# Designing a minibinder against a DjlA domain

How can a binder grip a helical surface where small alanines lie among greasy leucines, with charged side chains close by? It must cover the nonpolar patch while leaving the charges access to water or a partner. The target here is a co-chaperone DjlA N-terminal domain-containing protein from Cyanophyceae.

Target sequence: MSDIQQVVPASEFMKKNLGISSAPLEAYLNYGYALLAIAGADGEVSEAEFNWLLNHQRIVGAPEEAIEKYKTFEYKNADLEDLLSKITVDVSNWSKSRTLLYHAIQMARADDSYSLEEQQAVKKAAKLLKVEDDIALALNKLVDAEEALTALRKSLLRTEILA

Starting 84-residue minibinder: GLEEAKREANELANRVKRKAREVFRVSDSRPLRLIATIILNLADIYQILSGRDEFMRKHGKKAKELMEAGERVLEQAAEYARRQ

The predicted pose of the binder on its target:
Amino acid sequence: MSDIQQVVPASEFMKKNLGISSAPLEAYLNYGYALLAIAGADGEVSEAEFNWLLNHQRIVGAPEEAIEKYKTFEYKNADLEDLLSKITVDVSNWSKSRTLLYHAIQMARADDSYSLEEQQAVKKAAKLLKVEDDIALALNKLVDAEEALTALRKSLLRTEILA
Amino acid sequence: GLEEAKREANELANRVKRKAREVFRVSDSRPLRLIATIILNLADIYQILSGRDEFMRKHGKKAKELMEAGERVLEQAAEYARRQ
């Protein structure tokens, strides 16, 4: 890994949606580690969840060196509070806990089902992240709406689905 | 006041959700059901956030207007589906 304290420009997603202009490479790396630790809190991270993480972290701008490190990270031994302390950005009005929970919800749904077990894992994630119950519920409903919007977009753009 | 606005928001959210469920009941159209799903979940979020004073003070008027627009979309979708 290059110097992990090197500050790099934030991705377009982070700029547009979160107001973040820059973050150290360490923050990108530890964000992915935190997602793995959260997703793996009650068991193994599935192949679908893991692939979701890799694709997501590439989109938000994590370098390929970080992507490779996720593949061998021992997430069951991770200290979540320590990882959280290393997720720093250039603004003070961003909630890393709420953002992590939002992405953990998406990650938990990677296998195209949202079973009771996955819902319980999300509730545990909210507790680990100290996110208020009403916010966690609202984030869950936000992801529901986003999935329906994605399905609608696919219906409109892919002629074999439109009915 | 604020508490009356919260009661009105709760009533509006429940009304919108009922109209979304009507679309599910009267239509098997995938696009219409997806539109109803989107609006249903937005109504749930509106209902949840309306319990927070700061949300209602800052965003209550605009959020209500958007929910009422969603309600009209659902009414039109259900009417269209019934005519099929």
């Amino acid at each position: 890994m290059s110097d992990i304290q090197q500050v790099v420009p934030a991705s377009e997603f982070m700029k547009k949606n979160l107001g973040i202009s820059s973050a150290p490479l360490e923050a990108y790396l530890n964000y992915g580690y935190a997602l793995l630790a959260i997703a793996g809190a009650d068991g193994e991270v599935s192949e679908a969840e893991f692939n979701w993480l890799l694709n997501h972290q590439r989109i938000v701008g994590a370098p390929e060196e970080a992507i490779e490190k996720y593949k061998t990270f021992e997430y069951k031994n991770a200290d979540l509070e320590d990882l959280l302390s290393k997720i720093t950005v250039d603004v003070s009005n961003w909630s890393k806990s709420r953002t992590l929970l939002y992405h953990a919800i998406q990650m938990a749904r990677a296998d195209d089902s949202y079973s009771l077990e996955e819902q319980q894992a999300v509730k545990k994630a909210a507790k680990l992240l100290k996110v208020e119950d009403d916010i966690a519920l609202a984030l869950n409903k936000l992801v529901d709406a986003e999935e329906a919007l994605t399905a609608l977009r696919k219906s409109l753009l892919r002629t074999e689905i439109l009915a | 006041g604020l508490e009356e606005a919260k009661r009105e928001a709760n009533e509006l959210a429940n009304r919108v959700k009922r109209k979304a469920r009507e679309v599910f009941r009267v239509s098997d159209s995938r696009p219409l059901r997806l539109i109803a799903t989107i609006i249903l979940n937005l109504a749930d979020i509106y209902q949840i956030l309306s319990g927070r004073d700061e949300f209602m003070r800052k965003h209550g008027k605009k959020a209500k207007e958007l929910m009422e627009a969603g309600e009209r979309v659902l009414e039109q979708a259900a009417e269209y589906a019934r005519r099929q």

All structures and outcomes here are computed predictions, not experimental measurements. Substitutions are always in the binder, and each candidate is compared with the parent sequence, the best design so far.

## The contact face of helix 2

Problem: Binder L34 rests on target A148, A151 and L152, while binder D44 forms a salt bridge with target K141. Is L34M/D44S predicted to bind less well than the parent sequence?

Solution: Yes, far less well. No reliable binding arrangement emerges. Losing either leucine's fit or the charge pair could be responsible.

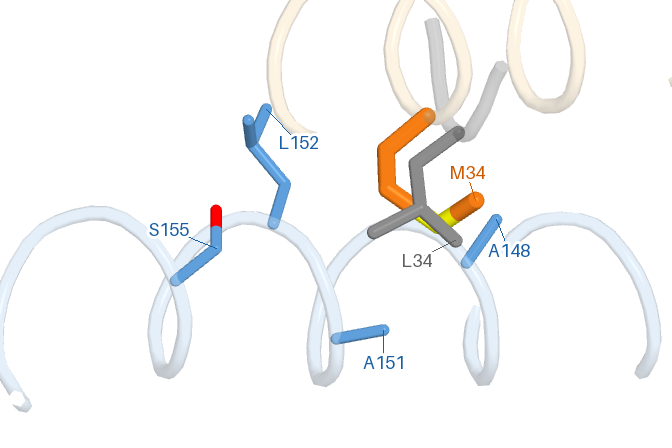
L34M beside target A148, A151, L152 and S155, with the old side chain gray, the new orange and the target blue. The close-ups each come from a single predicted structure, whose polar contacts are dashed; the description keeps to bonds found in a majority of the models.

Problem: Binder L34 covers target A148, A151 and L152, and binder I45 meets target A138, K141 and L142. Should L34I/I45Y be prioritized?

Solution: No, predicted binding falls sharply. The binder's placement becomes uncertain. Isoleucine branches closer to the backbone and tyrosine adds bulk, so either may fit poorly.

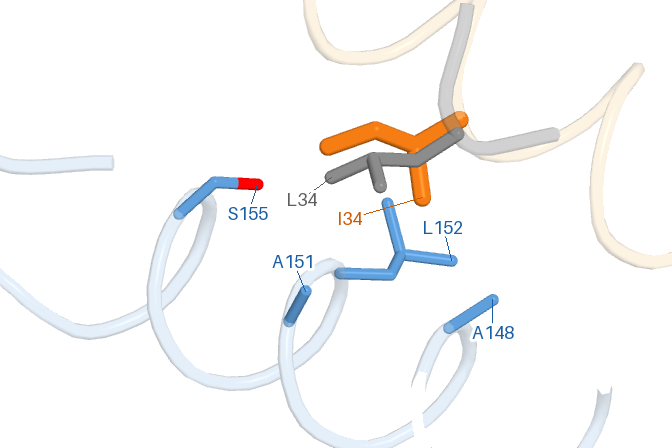
L34I beside target A148, A151, L152 and S155.

Problem: Binder I38, N41 and I45 cover the target helix from A138 to L149, and binder R52 pairs with target D134. Is I38W/N41D/I45F/R52W likely to strengthen binding?

Solution: No, it is predicted to weaken it greatly. The new contacts cannot be trusted, but three aromatic side chains may crowd the interface, and tryptophan cannot preserve the salt bridge.

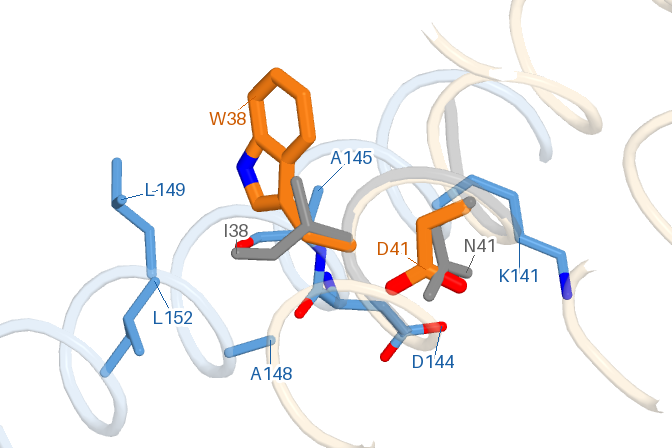
I38W/N41D, overlaid on the parent's pose, near target K141, A145, A148 and L149.

Problem: Binder P31 and I35 graze target L152, while binder L34 and I38 both sit against target A148. Is the predicted effect of P31Y/L34M/I35Y/I38K on affinity enhancing, neutral or detrimental?

Solution: Strongly detrimental, with no dependable model of the complex. Placing lysine's charge against a nonpolar patch is one plausible cause among the four changes.

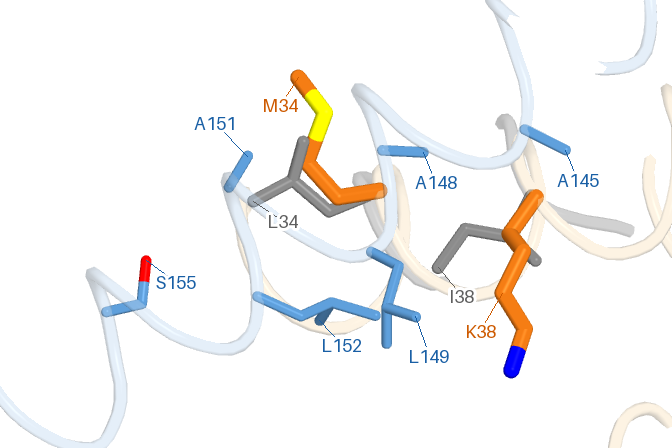
L34M/I38K near target A148, L149, A151 and L152.

## The interface rim and the supporting helices

Problem: Binder P31 brushes target L152 and L162, while binder E8, N10 and E68 make no lasting target contact. With E8R/N10D/P31E/E68K, should we expect improvement?

Solution: Yes, improvement is expected, and this becomes the parent sequence. Binder E31 lies against target L152 and hydrogen-bonds to target S155. This may secure the rim, though the other substitutions could contribute.

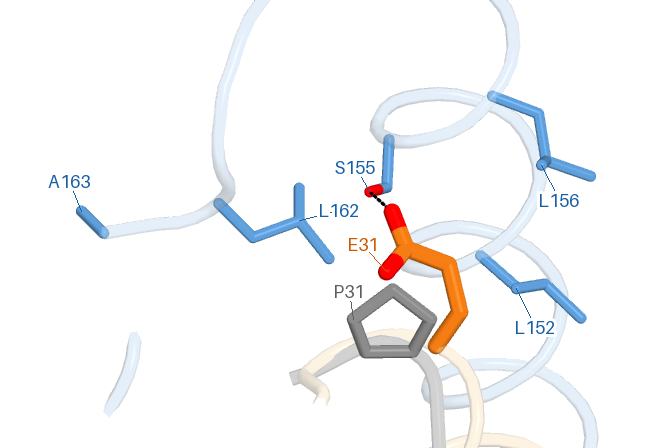
P31E near target L152, S155, L156 and L162.

Problem: Neither binder G1, at the chain's start, nor Y80, in its third helix, steadily touches the target. What is the call on G1S/Y80F: keep, cut or indifferent?

Solution: Keep; predicted binding improves, and both join the parent sequence. Neither new residue engages the target, so contacts do not explain the gain.

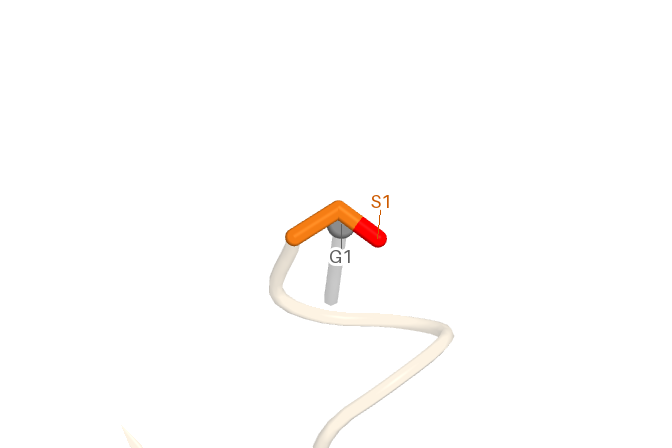
G1S, with no target residue close enough to draw.

Problem: Binder R30 skims target A151, and binder L34 nestles among target A148, A151 and L152. Is R30K/L34S predicted to bind less well than its parent?

Solution: Yes, much less well. Binder K30 only grazes target S155, and binder S34 retains just target L152. Small, polar serine probably leaves the two alanines poorly covered.

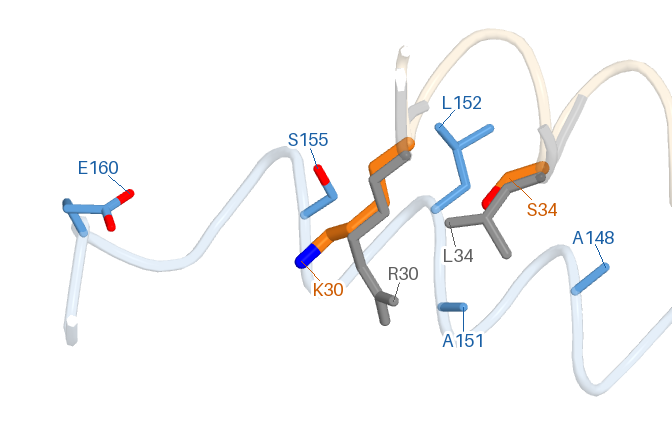
R30K/L34S near target A148, A151, L152 and S155.

Problem: Binder E31 hydrogen-bonds to target S155. Binder R52 bridges to target D134 and touches I135, near the target's like-charged R98. Does E31Y/R52H deserve priority?

Solution: No, computed binding drops steeply. Binder Y31 leans on target L152 and L156 without the hydrogen bond, and binder H52 hydrogen-bonds to target D134 in place of the salt bridge. The lost polar interactions may outweigh the added packing.

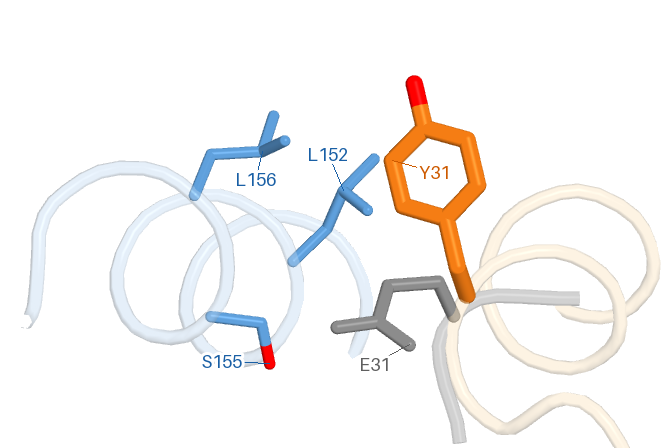
E31Y beside target L152, S155 and L156.

## The nonpolar stripe and its surroundings

Problem: Binder I45 touches target K141 and L142, and binder I48 covers target D134, L137 and A138. Is I45V/I48K likely to strengthen binding?

Solution: No, it is expected to weaken it severely, and the binder's position becomes unreliable. Valine shortens one nonpolar contact and lysine brings charge to another, which nearby target D134 apparently cannot offset.

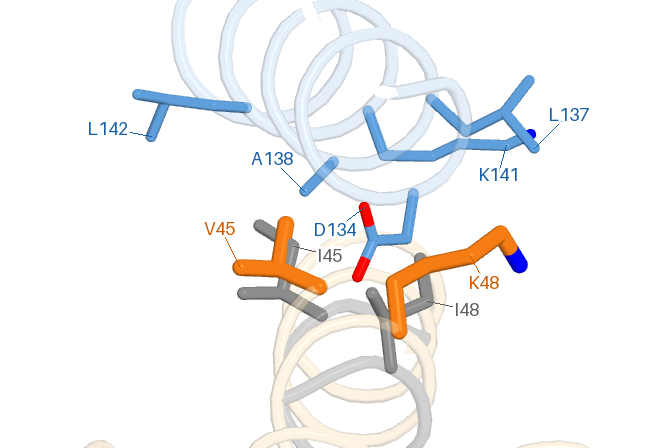
I45V/I48K near target D134, L137, A138, K141 and L142.

Problem: Binder L34 fits against target A148, A151 and L152, while binder R52 pairs with target D134. How should the expected effect of L34V/R52M on affinity be classified?

Solution: Highly detrimental, with no convincing bound model. Valine has less reach than leucine and methionine lacks arginine's charge, so both ends of the interface may loosen.

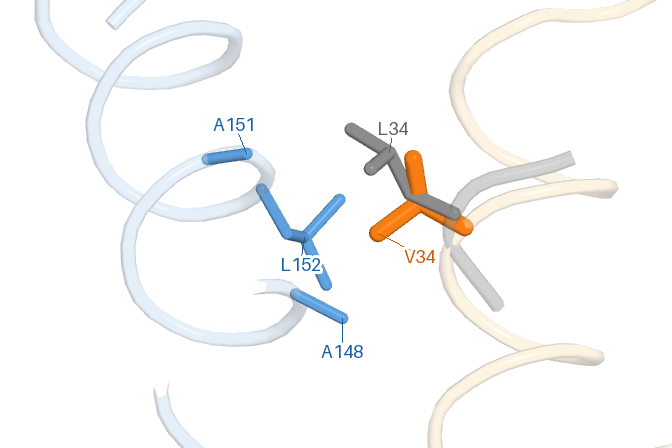
L34V beside target A148, A151 and L152.

Problem: Binder L2 has no stable target contact, and binder R30 only brushes target A151. Should we expect L2I/R30I to improve the binder?

Solution: No, expect no meaningful change; the parent sequence stays. Binder I30 lightly touches target S155. This apparent tolerance suggests that L34S drives the earlier R30K/L34S decline.

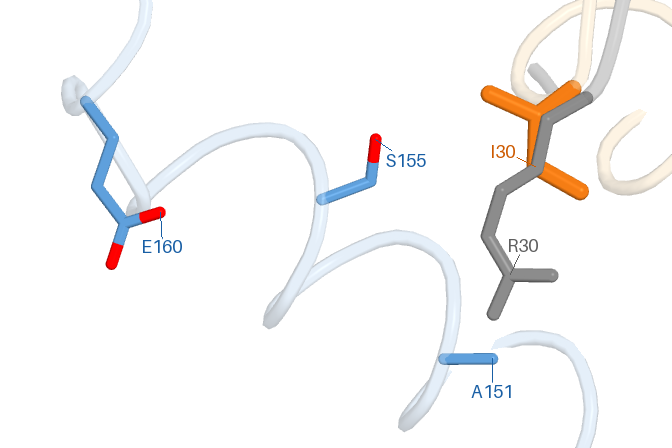
R30I near target A151, S155 and E160.

Problem: Binder L42, in helix 2, and L66, in helix 3, make no persistent target contact. Is L42F/L66H one to keep, cut or regard with indifference?

Solution: Keep; modelled binding improves, making this the parent sequence. Binder F42 reaches target A145, and binder I35 and I38 now settle against target L152. The ring plausibly fills space above the small alanine. Binder H66 makes no steady contact, but its contribution cannot be separated.

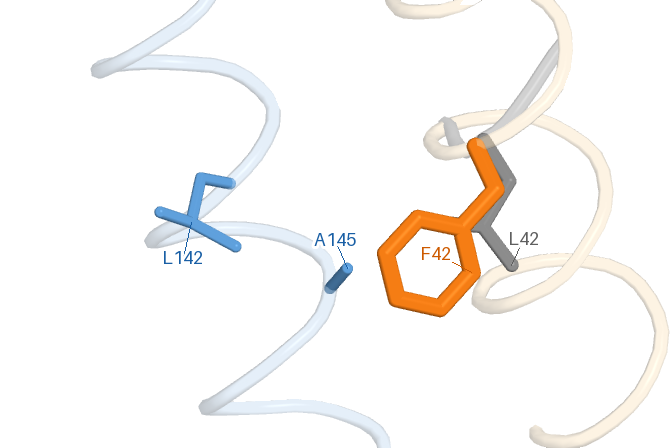
L42F beside target L142 and A145.

Problem: Binder D10 and A78 sit in the supporting helices without engaging the target. Is D10S/A78E predicted to bind less well than the parent sequence?

Solution: No, about as well, and it is not carried forward. Neither new residue gains a steady contact. Binder I35 loses its packing against target L152, suggesting that this contact matters little alone.

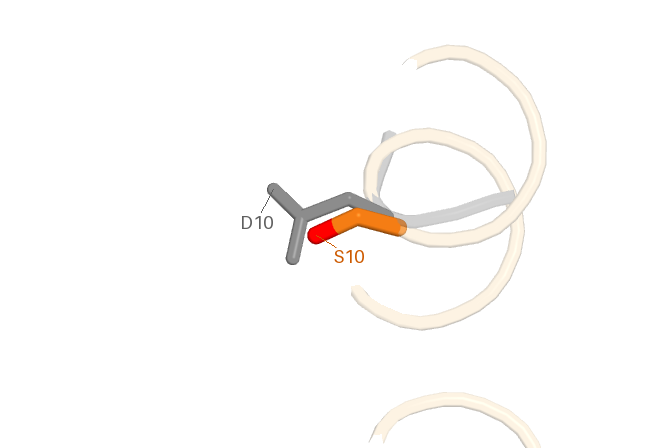
D10S, with no target residue near enough to show.

Problem: Binder I38 meets target A148, L149 and L152, binder F42 covers target A145, and binder I48 and R52 both contact target D134. Should I38L/F42W/I48S/R52P be prioritized?

Solution: No, predicted binding falls heavily, leaving no trustworthy placement. Serine removes nonpolar bulk and proline removes a charge, while the other two substitutions may disturb the central fit.

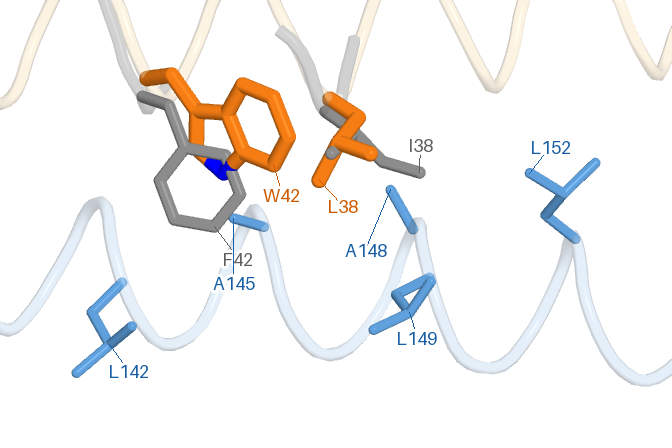
I38L/F42W near target L142, A145, A148, L149 and L152.

Problem: Binder T37, N41 and F42 cover target K141, A145 and A148 between them, and binder R52 pairs with target D134. Is T37V/N41W/F42W/R52H likely to strengthen binding?

Solution: No, a large loss is predicted. The binder shifts: its W41 lies on target D144 and A145, its V37 scarcely reaches target A148, and its W42 loses steady contact. Binder H52 keeps target I135 but offers target D134 only a hydrogen bond. Adjacent tryptophans may be too bulky for the original fit.

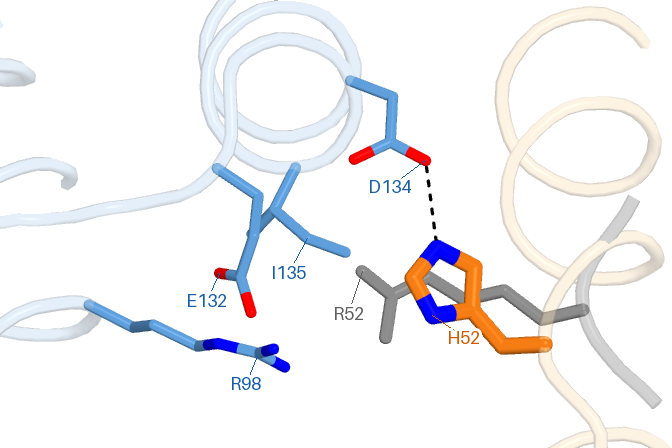
R52H near target R98, E132, D134 and I135.

## The whole interface

The best design carries G1S/E8R/N10D/P31E/L42F/L66H/E68K/Y80F. It is predicted to be far better than the start, and its interface is modelled with confidence.

Final sequence: SLEEAKRRADELANRVKRKAREVFRVSDSRELRLIATIILNFADIYQILSGRDEFMRKHGKKAKEHMKAGERVLEQAAEFARRQ

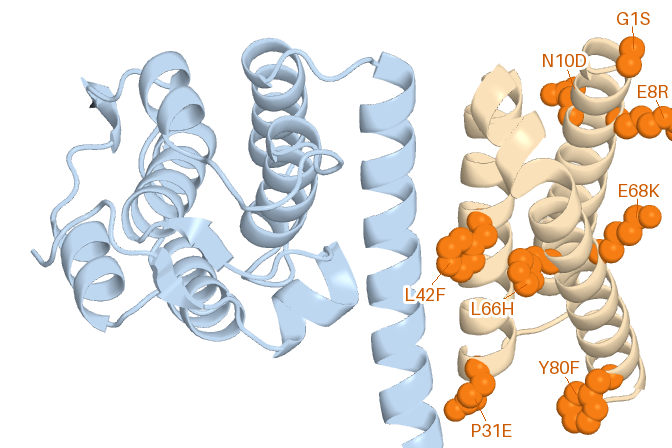
The final complex, with the target pale blue, the binder pale orange and the changed side chains as orange spheres.

The predictions favor a nonpolar stripe along binder helix 2: L34 against target A148, A151 and L152, binder I38 against target A148, L149 and L152, and binder I45 and I48 around target A138. Modestly sized binder T37 and N41 complete the center, with phenylalanine at 42 over target A145.

Around this stripe, they favor matched polar partners: binder E31 with target S155, binder D44 with target K141, and binder R52 with target D134.

They disfavor candidates that replace binder L34 or R52, put lysine or serine into the stripe, or crowd its center with tryptophan. Because every candidate combines substitutions, these individual preferences are inferences. Overall, the predictions favor preserving the existing packing and salt bridges while adding contacts along their edges.